# Editing an antibody Fv against a DUF2200 domain-containing protein from Lactobacillales

Target sequence: MKEEVDEIICWLTGYSQTELEYQLQKQVTFEQFFAEAPVPNPSRSLITGVVCGVRVEDIEDNLMKEIRYLDKMIDELAKGKKMEKILRS

Starting Fv, each chain numbered sequentially: VH: DVKLQESGGGLVQPGGSLKLSCAASGFTFSSHDMSWVRQTPEKRLEWVAYIAAYLGLTYYPDTVKGRFTISRDNAKNTLYLQMNSLKEDTAMYYCARYLMTVSSPYILDVWGAGTTVTVSS VL: DIQMTQSPSSLSASLGGKVTITCKASQDIEGDLAWYQHKPGKGPRLLIHYTNRLQPGIPSRFSGSGSGRDYSFSISNLEPEDIATYYCLQLYGPLTFGGGTKLEIK

Structure prediction before any mutation:
């Protein structure tokens, strides 16, 4: 569960596991966390669908869009989707 | 225990305004997305407003867009709904919170008991 | 918007019996459907999430099933406390509810 969540985050942002743990230890804001992401995954634009009644692909604010990409992927994990379907290619 | 309590309902004339409040307790209010949902006199449930936990992102259905404004004050653990230009808006108004965890998809899991708004001339 | 057609609009059943309520979506909602119980003077109570996941504290006599566009909700061993109106909710798109089913115990 934690391992799968960390895998999703690392896929989305390009952080290594070690870099992710360092960012969490620093207790950075979401803004800083995404701004310092080494390699945002270009395949994240393939993430579509609704979270809380709102389509992720329609979000204009860049930071909010990154947060909702993550939320969508966590929602999919909670629904029992397989990691290969969650991690778009 | 997780609790939501709406207030501020009442009788209002067509074209009038009213502001609803929803007091939250028993959970970290600032971490949860929130919505207002109303029940019409015909007993239909209709979603009317959404606000994200982060960055104040809000969404509305077309029926209330431009007339209703959802807002939150995280320091007071309170959700608001400003309703303007009231017309066919008579209903019981509920606030509800969203829950999402790694084992639970997004869901409206806790609702308040509601506050009644009556639009009548 | 996704329309939810809930049937029946009302029903009567005997204590100890079983009832089934259905919701049909206007498109595939991939199991993203919940069931709520609503009693006068109270807020809706979440019973079932994501088709068939029973919420903590909800008796196992409540159940849900379905896929695609077609979903069902059942209550077995009916008790007097089950008198209520029941609603489905889809969360696949902008939230929409079924029209409700008023359950009476005769």
């Amino acid at each position: 569960m934690k391992e799968e969540v960390d895998e999703i985050i690392c896929w989305l942002t390009g952080y290594s596991q070690t870099e992710l743990e360092y960012q969490l230890q620093k207790q950075v804001t979401f803004e800083q966390f995404f701004a310092e992401a080494p390699v945002p995954n270009p395949s994240r634009s393939l993430i579509t669908g609704v979270v809380c009644g709102v389509r992720v692909e329609d979000i204009e604010d860049n930071l909010m869009k990154e947060i909702r990409y993550l939320d969508k992927m966590i929602d999919e994990l909670a629904k029992g989707k397989k990691m290969e379907k969650i991690l778009r290619s | 225990d997780v609790k939501l309590q709406e207030s501020g309902g009442g009788l209002v004339q067509p074209g009038g305004s009213l502001k609803l409040s929803c007091a939250a307790s028993g959970f970290t209010f600032s971490s949860h997305d929130m919505s207002w949902v109303r029940q019409t006199p015909e007993k239909r449930l209709e979603w009317v407003a959404y606000i994200a936990a982060y960055l104040g992102l809000t969404y509305y259905p077309d029926t209330v867009k431009g007339r209703f404004t959802i807002s939150r004050d995280n320091a007071k653990n309170t959700l608001y709904l400003q309703m303007n230009s009231l017309k066919e808006d008579t209903a019981m108004y509920y606030c509800a919170r969203y829950l999402m965890t790694v084992s639970s998809p997004y869901i409206l899991d806790v609702w308040g008991a509601g506050t009644t708004v009556t639009v009548s001339s | 918007d996704i329309q939810m057609t809930q049937s029946p609009s009302s029903l009567s059943a005997s204590l100890g019996g079983k009832v089934t309520i259905t919701c049909k979506a206007s498109q595939d909602i991939e199991g993203d459907l919940a069931w709520y119980q609503h009693k006068p003077g109270k807020g809706p109570r979440l019973l079932i999430h994501y088709t068939n996941r029973l919420q903590p504290g909800i008796p196992s006599r409540f159940s849900g099933s379905g896929s695609g566009r077609d979903y069902s909700f059942s209550i077995s061993n009916l008790e007097p406390e089950d008198i209520a109106t029941y609603y489905c909710l889809q969360l696949y798109g902008p939230l929409t509810f079924g029209g409700g089913t008023k359950l009476e115990i005769k």

All structures and binding outcomes here were computed, not measured.

## Candidate 1

Introducing heavy-chain Y54L/P105W/Y106Q sharply lowered predicted binding. In the starting design, Y54 rested against target F30 and I67, and P105 against target A78 and K79. Y106 touched target V51, C52 and D71 and hydrogen-bonded to R68 and D75. The candidate could not be placed reliably, so no single edit could be blamed.

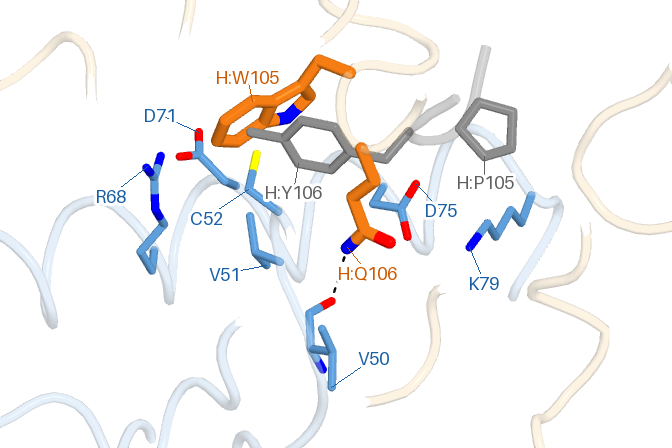
Heavy-chain Y106Q and P105W near target V51, C52, R68, D71, D75 and K79, with old side chains gray, new ones orange and target residues blue. Throughout, dashed lines are the polar contacts of just the one model drawn; some don't hold up in repeat predictions, and the text doesn't count them.

## Candidate 2

Heavy-chain Y54A/Y106H with light-chain D32W was expected to weaken the complex greatly. Alanine removed the ring beside target F30 and I67, histidine shortened position 106, and tryptophan could not continue D32's salt bridge to target K79. Any of these might have mattered, but the new pose was uncertain.

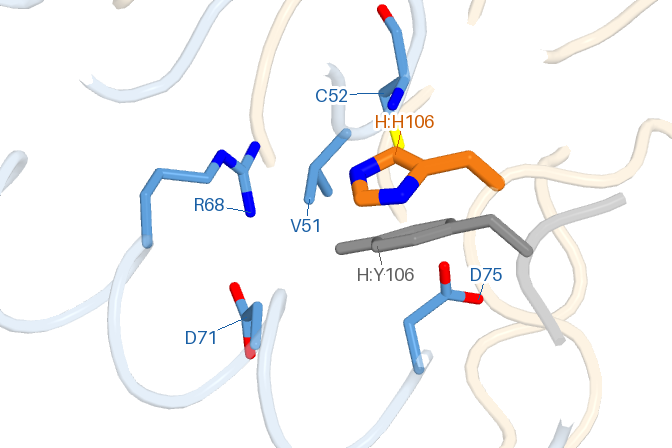
Heavy-chain Y106H overlaid on the earlier pose, near target V51, C52, R68, D71 and D75.

## Candidate 3

With heavy-chain Y106N and light-chain R53S, the modelled hold on the target loosened markedly. R53 had hydrogen-bonded to the backbone of target A78 and K79, a reach serine probably could not match. Asparagine replaced a broad ring with a small polar group. No dependable pose emerged to distinguish their effects.

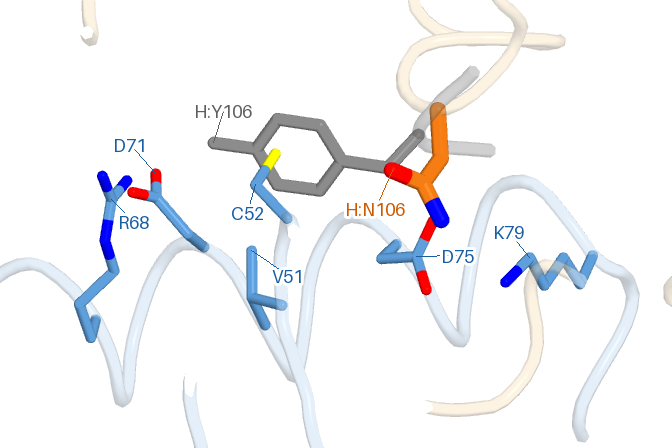
Heavy-chain Y106N near target V51, C52, R68, D71, D75 and K79.

## Candidate 4

After light-chain Y92H, the predicted complex stayed about as strong as before. Both rings only grazed target V50, suggesting that this CDR-L3 position contributed little. The edit was not kept.

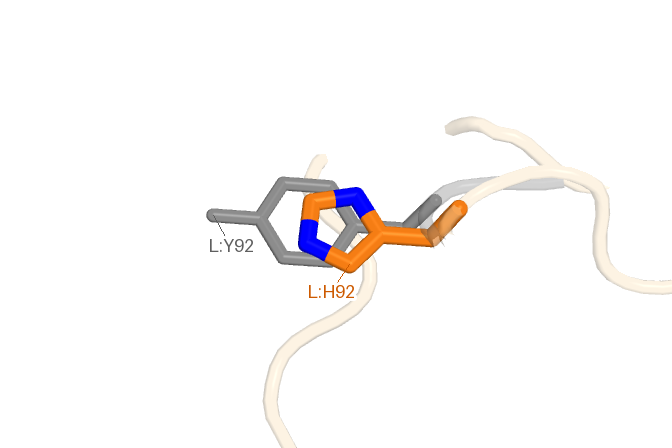
Light-chain Y92H, with no target residue close enough to draw.

## Candidate 5

Compared with the running best, heavy-chain Y106G showed essentially no change in predicted affinity and was not kept. The ring's contacts vanished, but the hydrogen bond from this position's backbone to target D75 survived.

Neighbors may have compensated: heavy-chain Y98 gained a hydrogen bond to the backbone of target C52, and heavy-chain M100 traded target I74 for V51. Light-chain D32 also came near the like-charged target D75. Losing the tyrosine ring therefore could not by itself explain the first three outcomes.

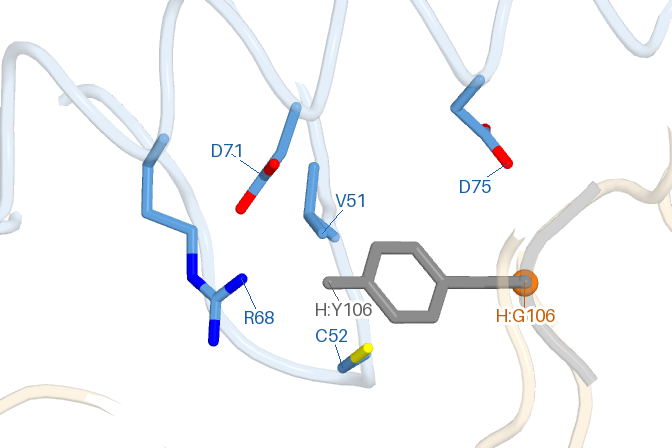
Heavy-chain Y106G near target V51, C52, R68, D71 and D75.

## Candidate 6

Heavy-chain D33R/Y59N/S103A was predicted to bind far more weakly than the running best. D33 had touched target C52 and formed a salt bridge with R68. Y59 had covered target V54, while S103 only brushed target A78. An arginine facing R68 plausibly caused repulsion, though the edits were not separated and the pose was unresolved.

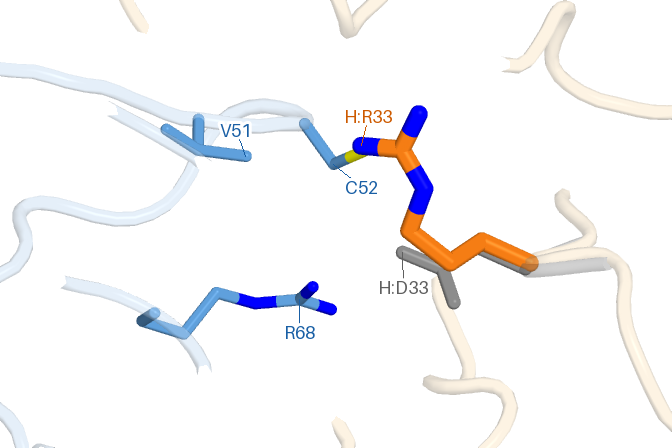
Heavy-chain D33R overlaid on the earlier pose, near target V51, C52 and R68.

## Candidate 7

Introducing heavy-chain Y98D and light-chain G93I greatly reduced computed binding. Y98 had leaned against target C52, and G93 lay just within reach of target V50 and G53. A charge beside the cysteine, or a branched side chain crowding that target loop, might have been responsible. No reliable structure settled the question.

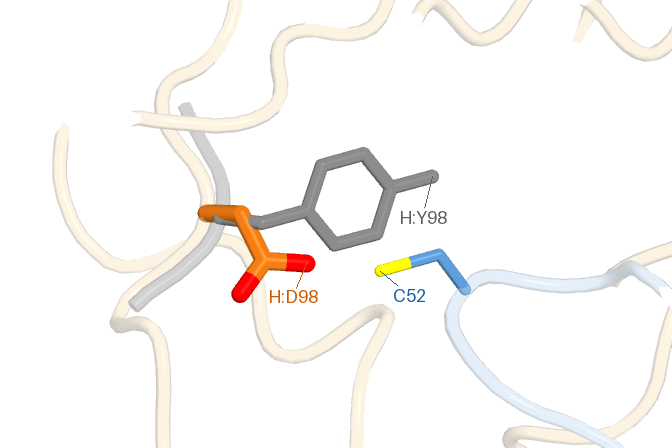
Heavy-chain Y98D overlaid on the earlier pose, beside target C52.

## Candidate 8

Heavy-chain Y54L/L55D was expected to weaken the complex. Leucine at 54 kept target I67 and reached M64 but lost F30. Aspartate at 55 kept target M64, lost L63 and formed a salt bridge with R68.

Meanwhile, heavy-chain D33 and Y50 both lost their bonds to target R68. Heavy-chain Y50 gained target G53 and a hydrogen bond to the C52 backbone, and heavy-chain L57 moved from target M64 to V54. The new salt bridge apparently displaced existing interactions instead of adding to them.

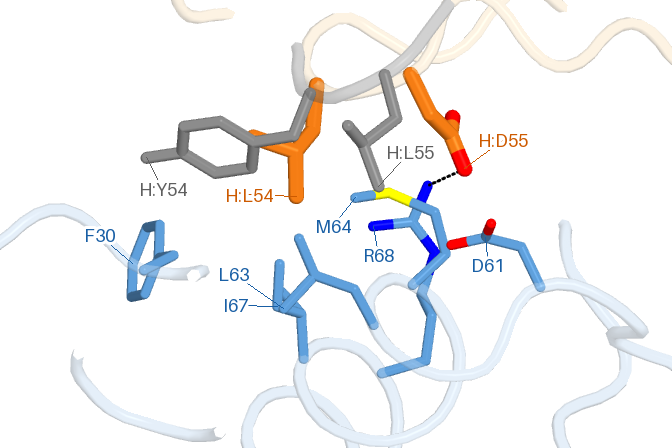
Heavy-chain Y54L and L55D near target F30, D61, L63, M64, I67 and R68.

## Candidate 9

With light-chain Y50L/Y92R, the predicted grip loosened severely. Y50 had lain against target K79, and an aromatic face suits lysine's long, positively charged side chain. Leucine offered no such face, while arginine added charge at the periphery near target V50. The pose was too uncertain to apportion the loss.

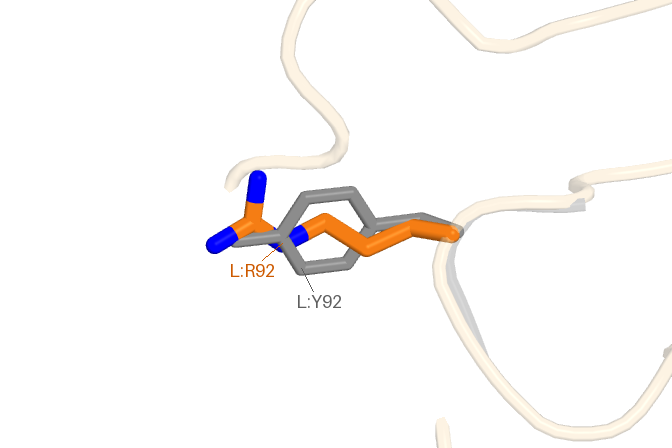
Light-chain Y92R overlaid on the earlier pose, with no target residue close enough to draw.

## Candidate 10

Owing to heavy-chain Y50F/P105F and light-chain Y50I, the modelled complex weakened greatly. Heavy-chain Y50 had covered target C52 and V54, and phenylalanine lacked its hydroxyl for bonding to target R68. The other edits put bulk beside target A78 and K79 and removed the light-chain ring from K79. Each was a plausible cost, but the candidate had no trustworthy placement.

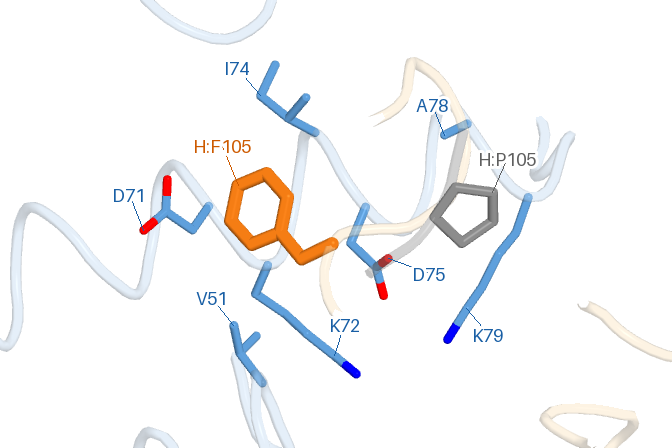
Heavy-chain P105F overlaid on the earlier pose, near target V51, D71, I74, D75, A78 and K79.

## Candidate 11

Relative to the running best, heavy-chain A52D with light-chain R53Q lost predicted affinity. A52 had only skimmed target M64 and R68, and aspartate might have been poorly accommodated beside the methionine. Glutamine shortened and neutralized the side chain that had bonded to the backbone of target A78 and K79. The new contacts could not be established.

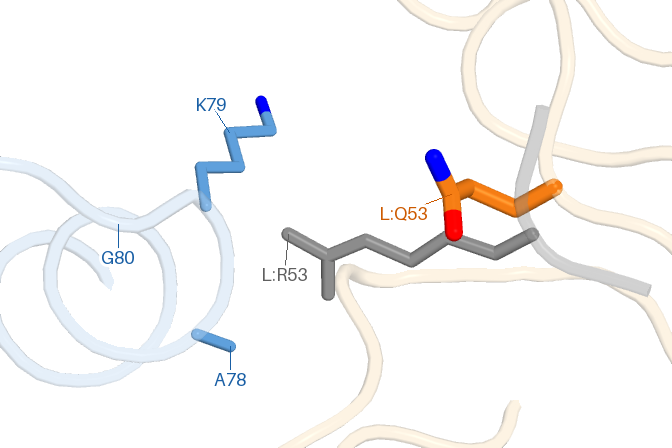
Light-chain R53Q near target A78, K79 and G80.

## Candidate 12

Light-chain D32Q/Y50Q came out far weaker than the running best in the prediction. Target K79 had been held by D32's charge and Y50's ring, and glutamine supplied neither. Losing both partners was a likely explanation, although the pose remained undetermined.

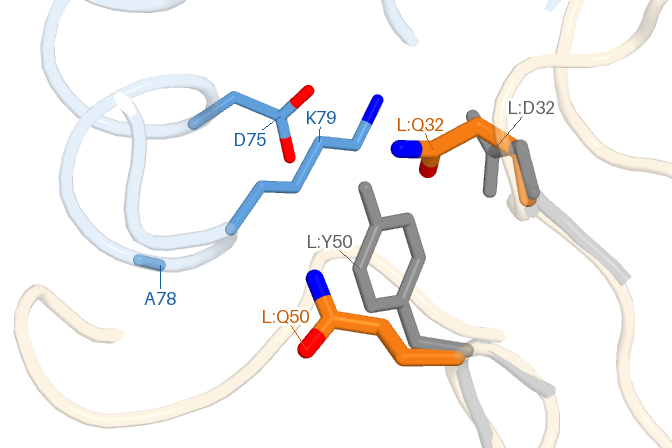
Light-chain D32Q and Y50Q overlaid on the earlier pose, near target D75, A78 and K79.

## Candidate 13

Introducing heavy-chain A52F/Y98W greatly raised predicted binding, and this became the running best. Phenylalanine pressed against target M64 and R68, which alanine had hardly reached, while tryptophan maintained the contact with target C52.

Nearby, heavy-chain M100 left target D71, I74 and D75 for C52. Heavy-chain V102 picked up target I74, and heavy-chain Y106 hydrogen-bonded to the backbone of target D71. Fuller nonpolar packing probably helped, though neither edit was tested alone.

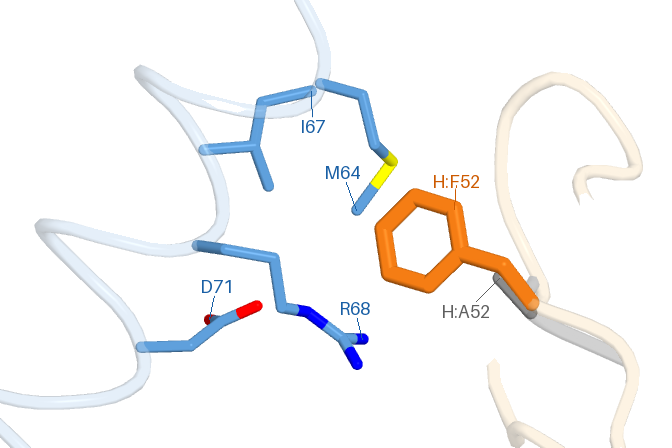
Heavy-chain A52F near target M64, I67, R68 and D71.

## Candidate 14

Heavy-chain S103G was expected to strengthen the complex and was carried forward. Serine had brushed target A78, and glycine lightly touched both A78 and M1. Light-chain R53 lost its hydrogen bond to the backbone of target K79. These contacts did not explain the gain, though glycine may have let CDR-H3 bend more comfortably.

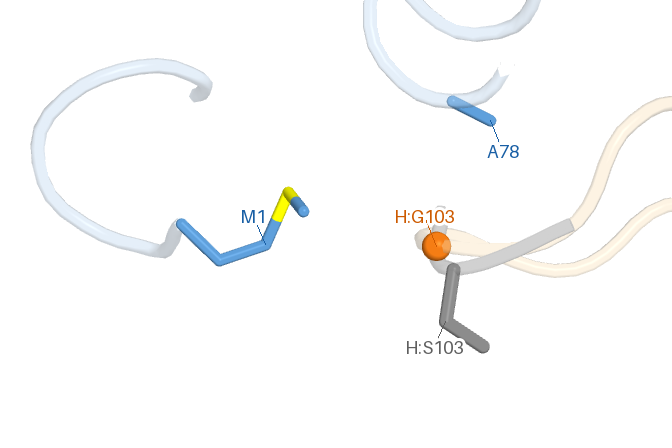
Heavy-chain S103G near target M1 and A78.

## Candidate 15

With heavy-chain F52A/M100G/Y106W, the computed hold loosened. Alanine gave up close contact with target M64, and glycine lost M100's contact with target C52. Tryptophan retained target V51 and the bond to D75 and reached C52, but lost D71. Heavy-chain D33 and V102 gained target C52 and V5, respectively, which apparently did not offset the losses.

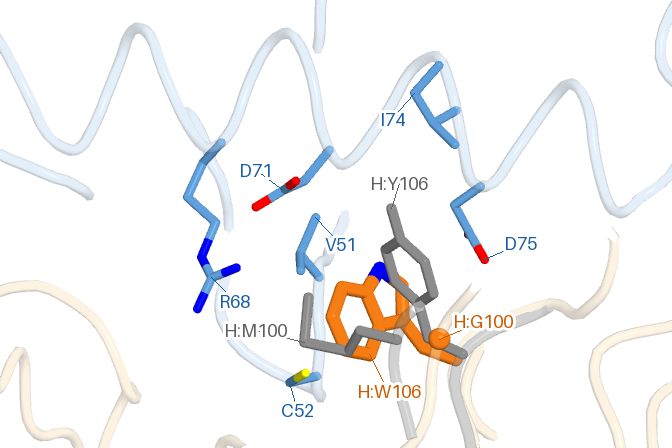
Heavy-chain Y106W and M100G near target V51, C52, R68, D71, I74 and D75.

## Candidate 16

Owing to heavy-chain F52I and light-chain Y50F/Y92H, the predicted complex strengthened, and this became the running best. Isoleucine met both target M64 and R68, whereas F52 had by then retained only M64. Light-chain F50 stayed against target K79, suggesting that the hydroxyl was dispensable, and H92 still only grazed target V50. Light-chain E30 lost a salt bridge to target K81.

Y92H had been neutral alone in the starting design, so the other two edits were likelier contributors.

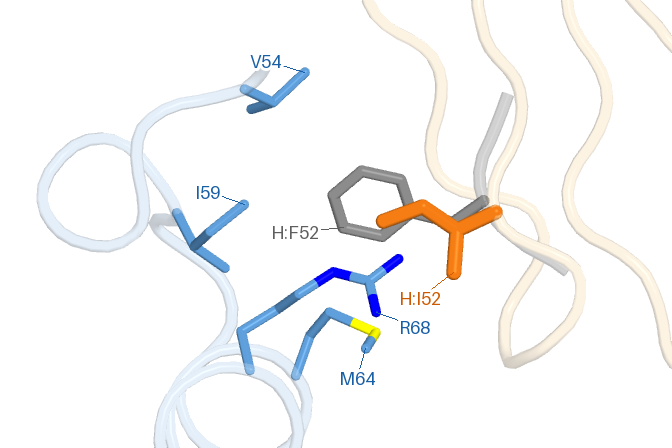
Heavy-chain F52I near target V54, I59, M64 and R68.

## Candidate 17

Against the running best, heavy-chain Y50K/G103L with light-chain L95V showed a large loss of predicted affinity. Lysine hydrogen-bonded to the backbone of target C52 but gave up tyrosine's packing with C52 and V54 and its bond to R68. Leucine reached target M1, while the shorter valine lost target G53.

Heavy-chain I52 also lost target M64 and R68, and heavy-chain Y59 lost target I59. New contacts from heavy-chain V102 and Y106 to target V5 and C52 seemingly could not make up for this disruption around CDR-H2.

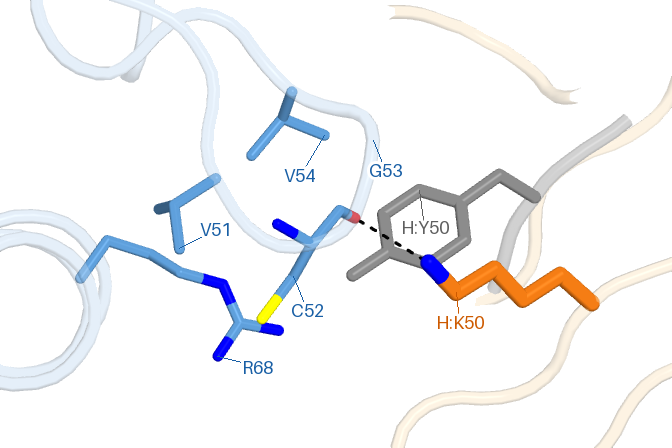
Heavy-chain Y50K near target V51, C52, G53, V54 and R68.

## The resulting design

Candidate 16 was the overall best, carrying heavy-chain A52I/Y98W/S103G and light-chain Y50F/Y92H. Its predicted binding was far stronger than the starting design's, and its interface was modelled with confidence.

Final sequence: VH: DVKLQESGGGLVQPGGSLKLSCAASGFTFSSHDMSWVRQTPEKRLEWVAYIIAYLGLTYYPDTVKGRFTISRDNAKNTLYLQMNSLKEDTAMYYCARWLMTVGSPYILDVWGAGTTVTVSS VL: DIQMTQSPSSLSASLGGKVTITCKASQDIEGDLAWYQHKPGKGPRLLIHFTNRLQPGIPSRFSGSGSGRDYSFSISNLEPEDIATYYCLQLHGPLTFGGGTKLEIK

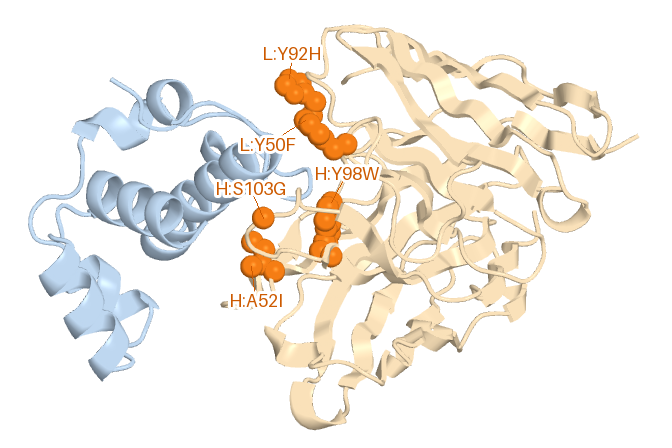
The final complex, with the target pale blue, the binder pale orange and side chains that differ from the start as orange spheres.

## What this target wants

The predictions favored nonpolar cover for the target loop from V51 to V54, supplied by heavy-chain Y50, Y59, W98 and M100 and light-chain L95. On the target's helices, they favored isoleucine or phenylalanine at heavy-chain 52 against M64, and the ring of heavy-chain Y54 against F30, L63 and I67.

Two positive target residues appeared to anchor the interface. R68 was best served by the acid of heavy-chain D33 and the hydroxyl of heavy-chain Y50. K79 was best served by light-chain D32, an aromatic ring at light-chain 50 and the compact heavy-chain P105, with light-chain R53 bonding to the backbone of neighboring A78.

Glycine was favored at heavy-chain 103. Heavy-chain 106 kept its backbone bond to target D75 even without a side chain, and light-chain 92 tolerated histidine.

The predictions disfavored designs that stripped R68 or K79 of their partners, or put charges at heavy-chain 50, 52, 55 or 98. Those edits all came in combinations, so the individual warnings remain inferences.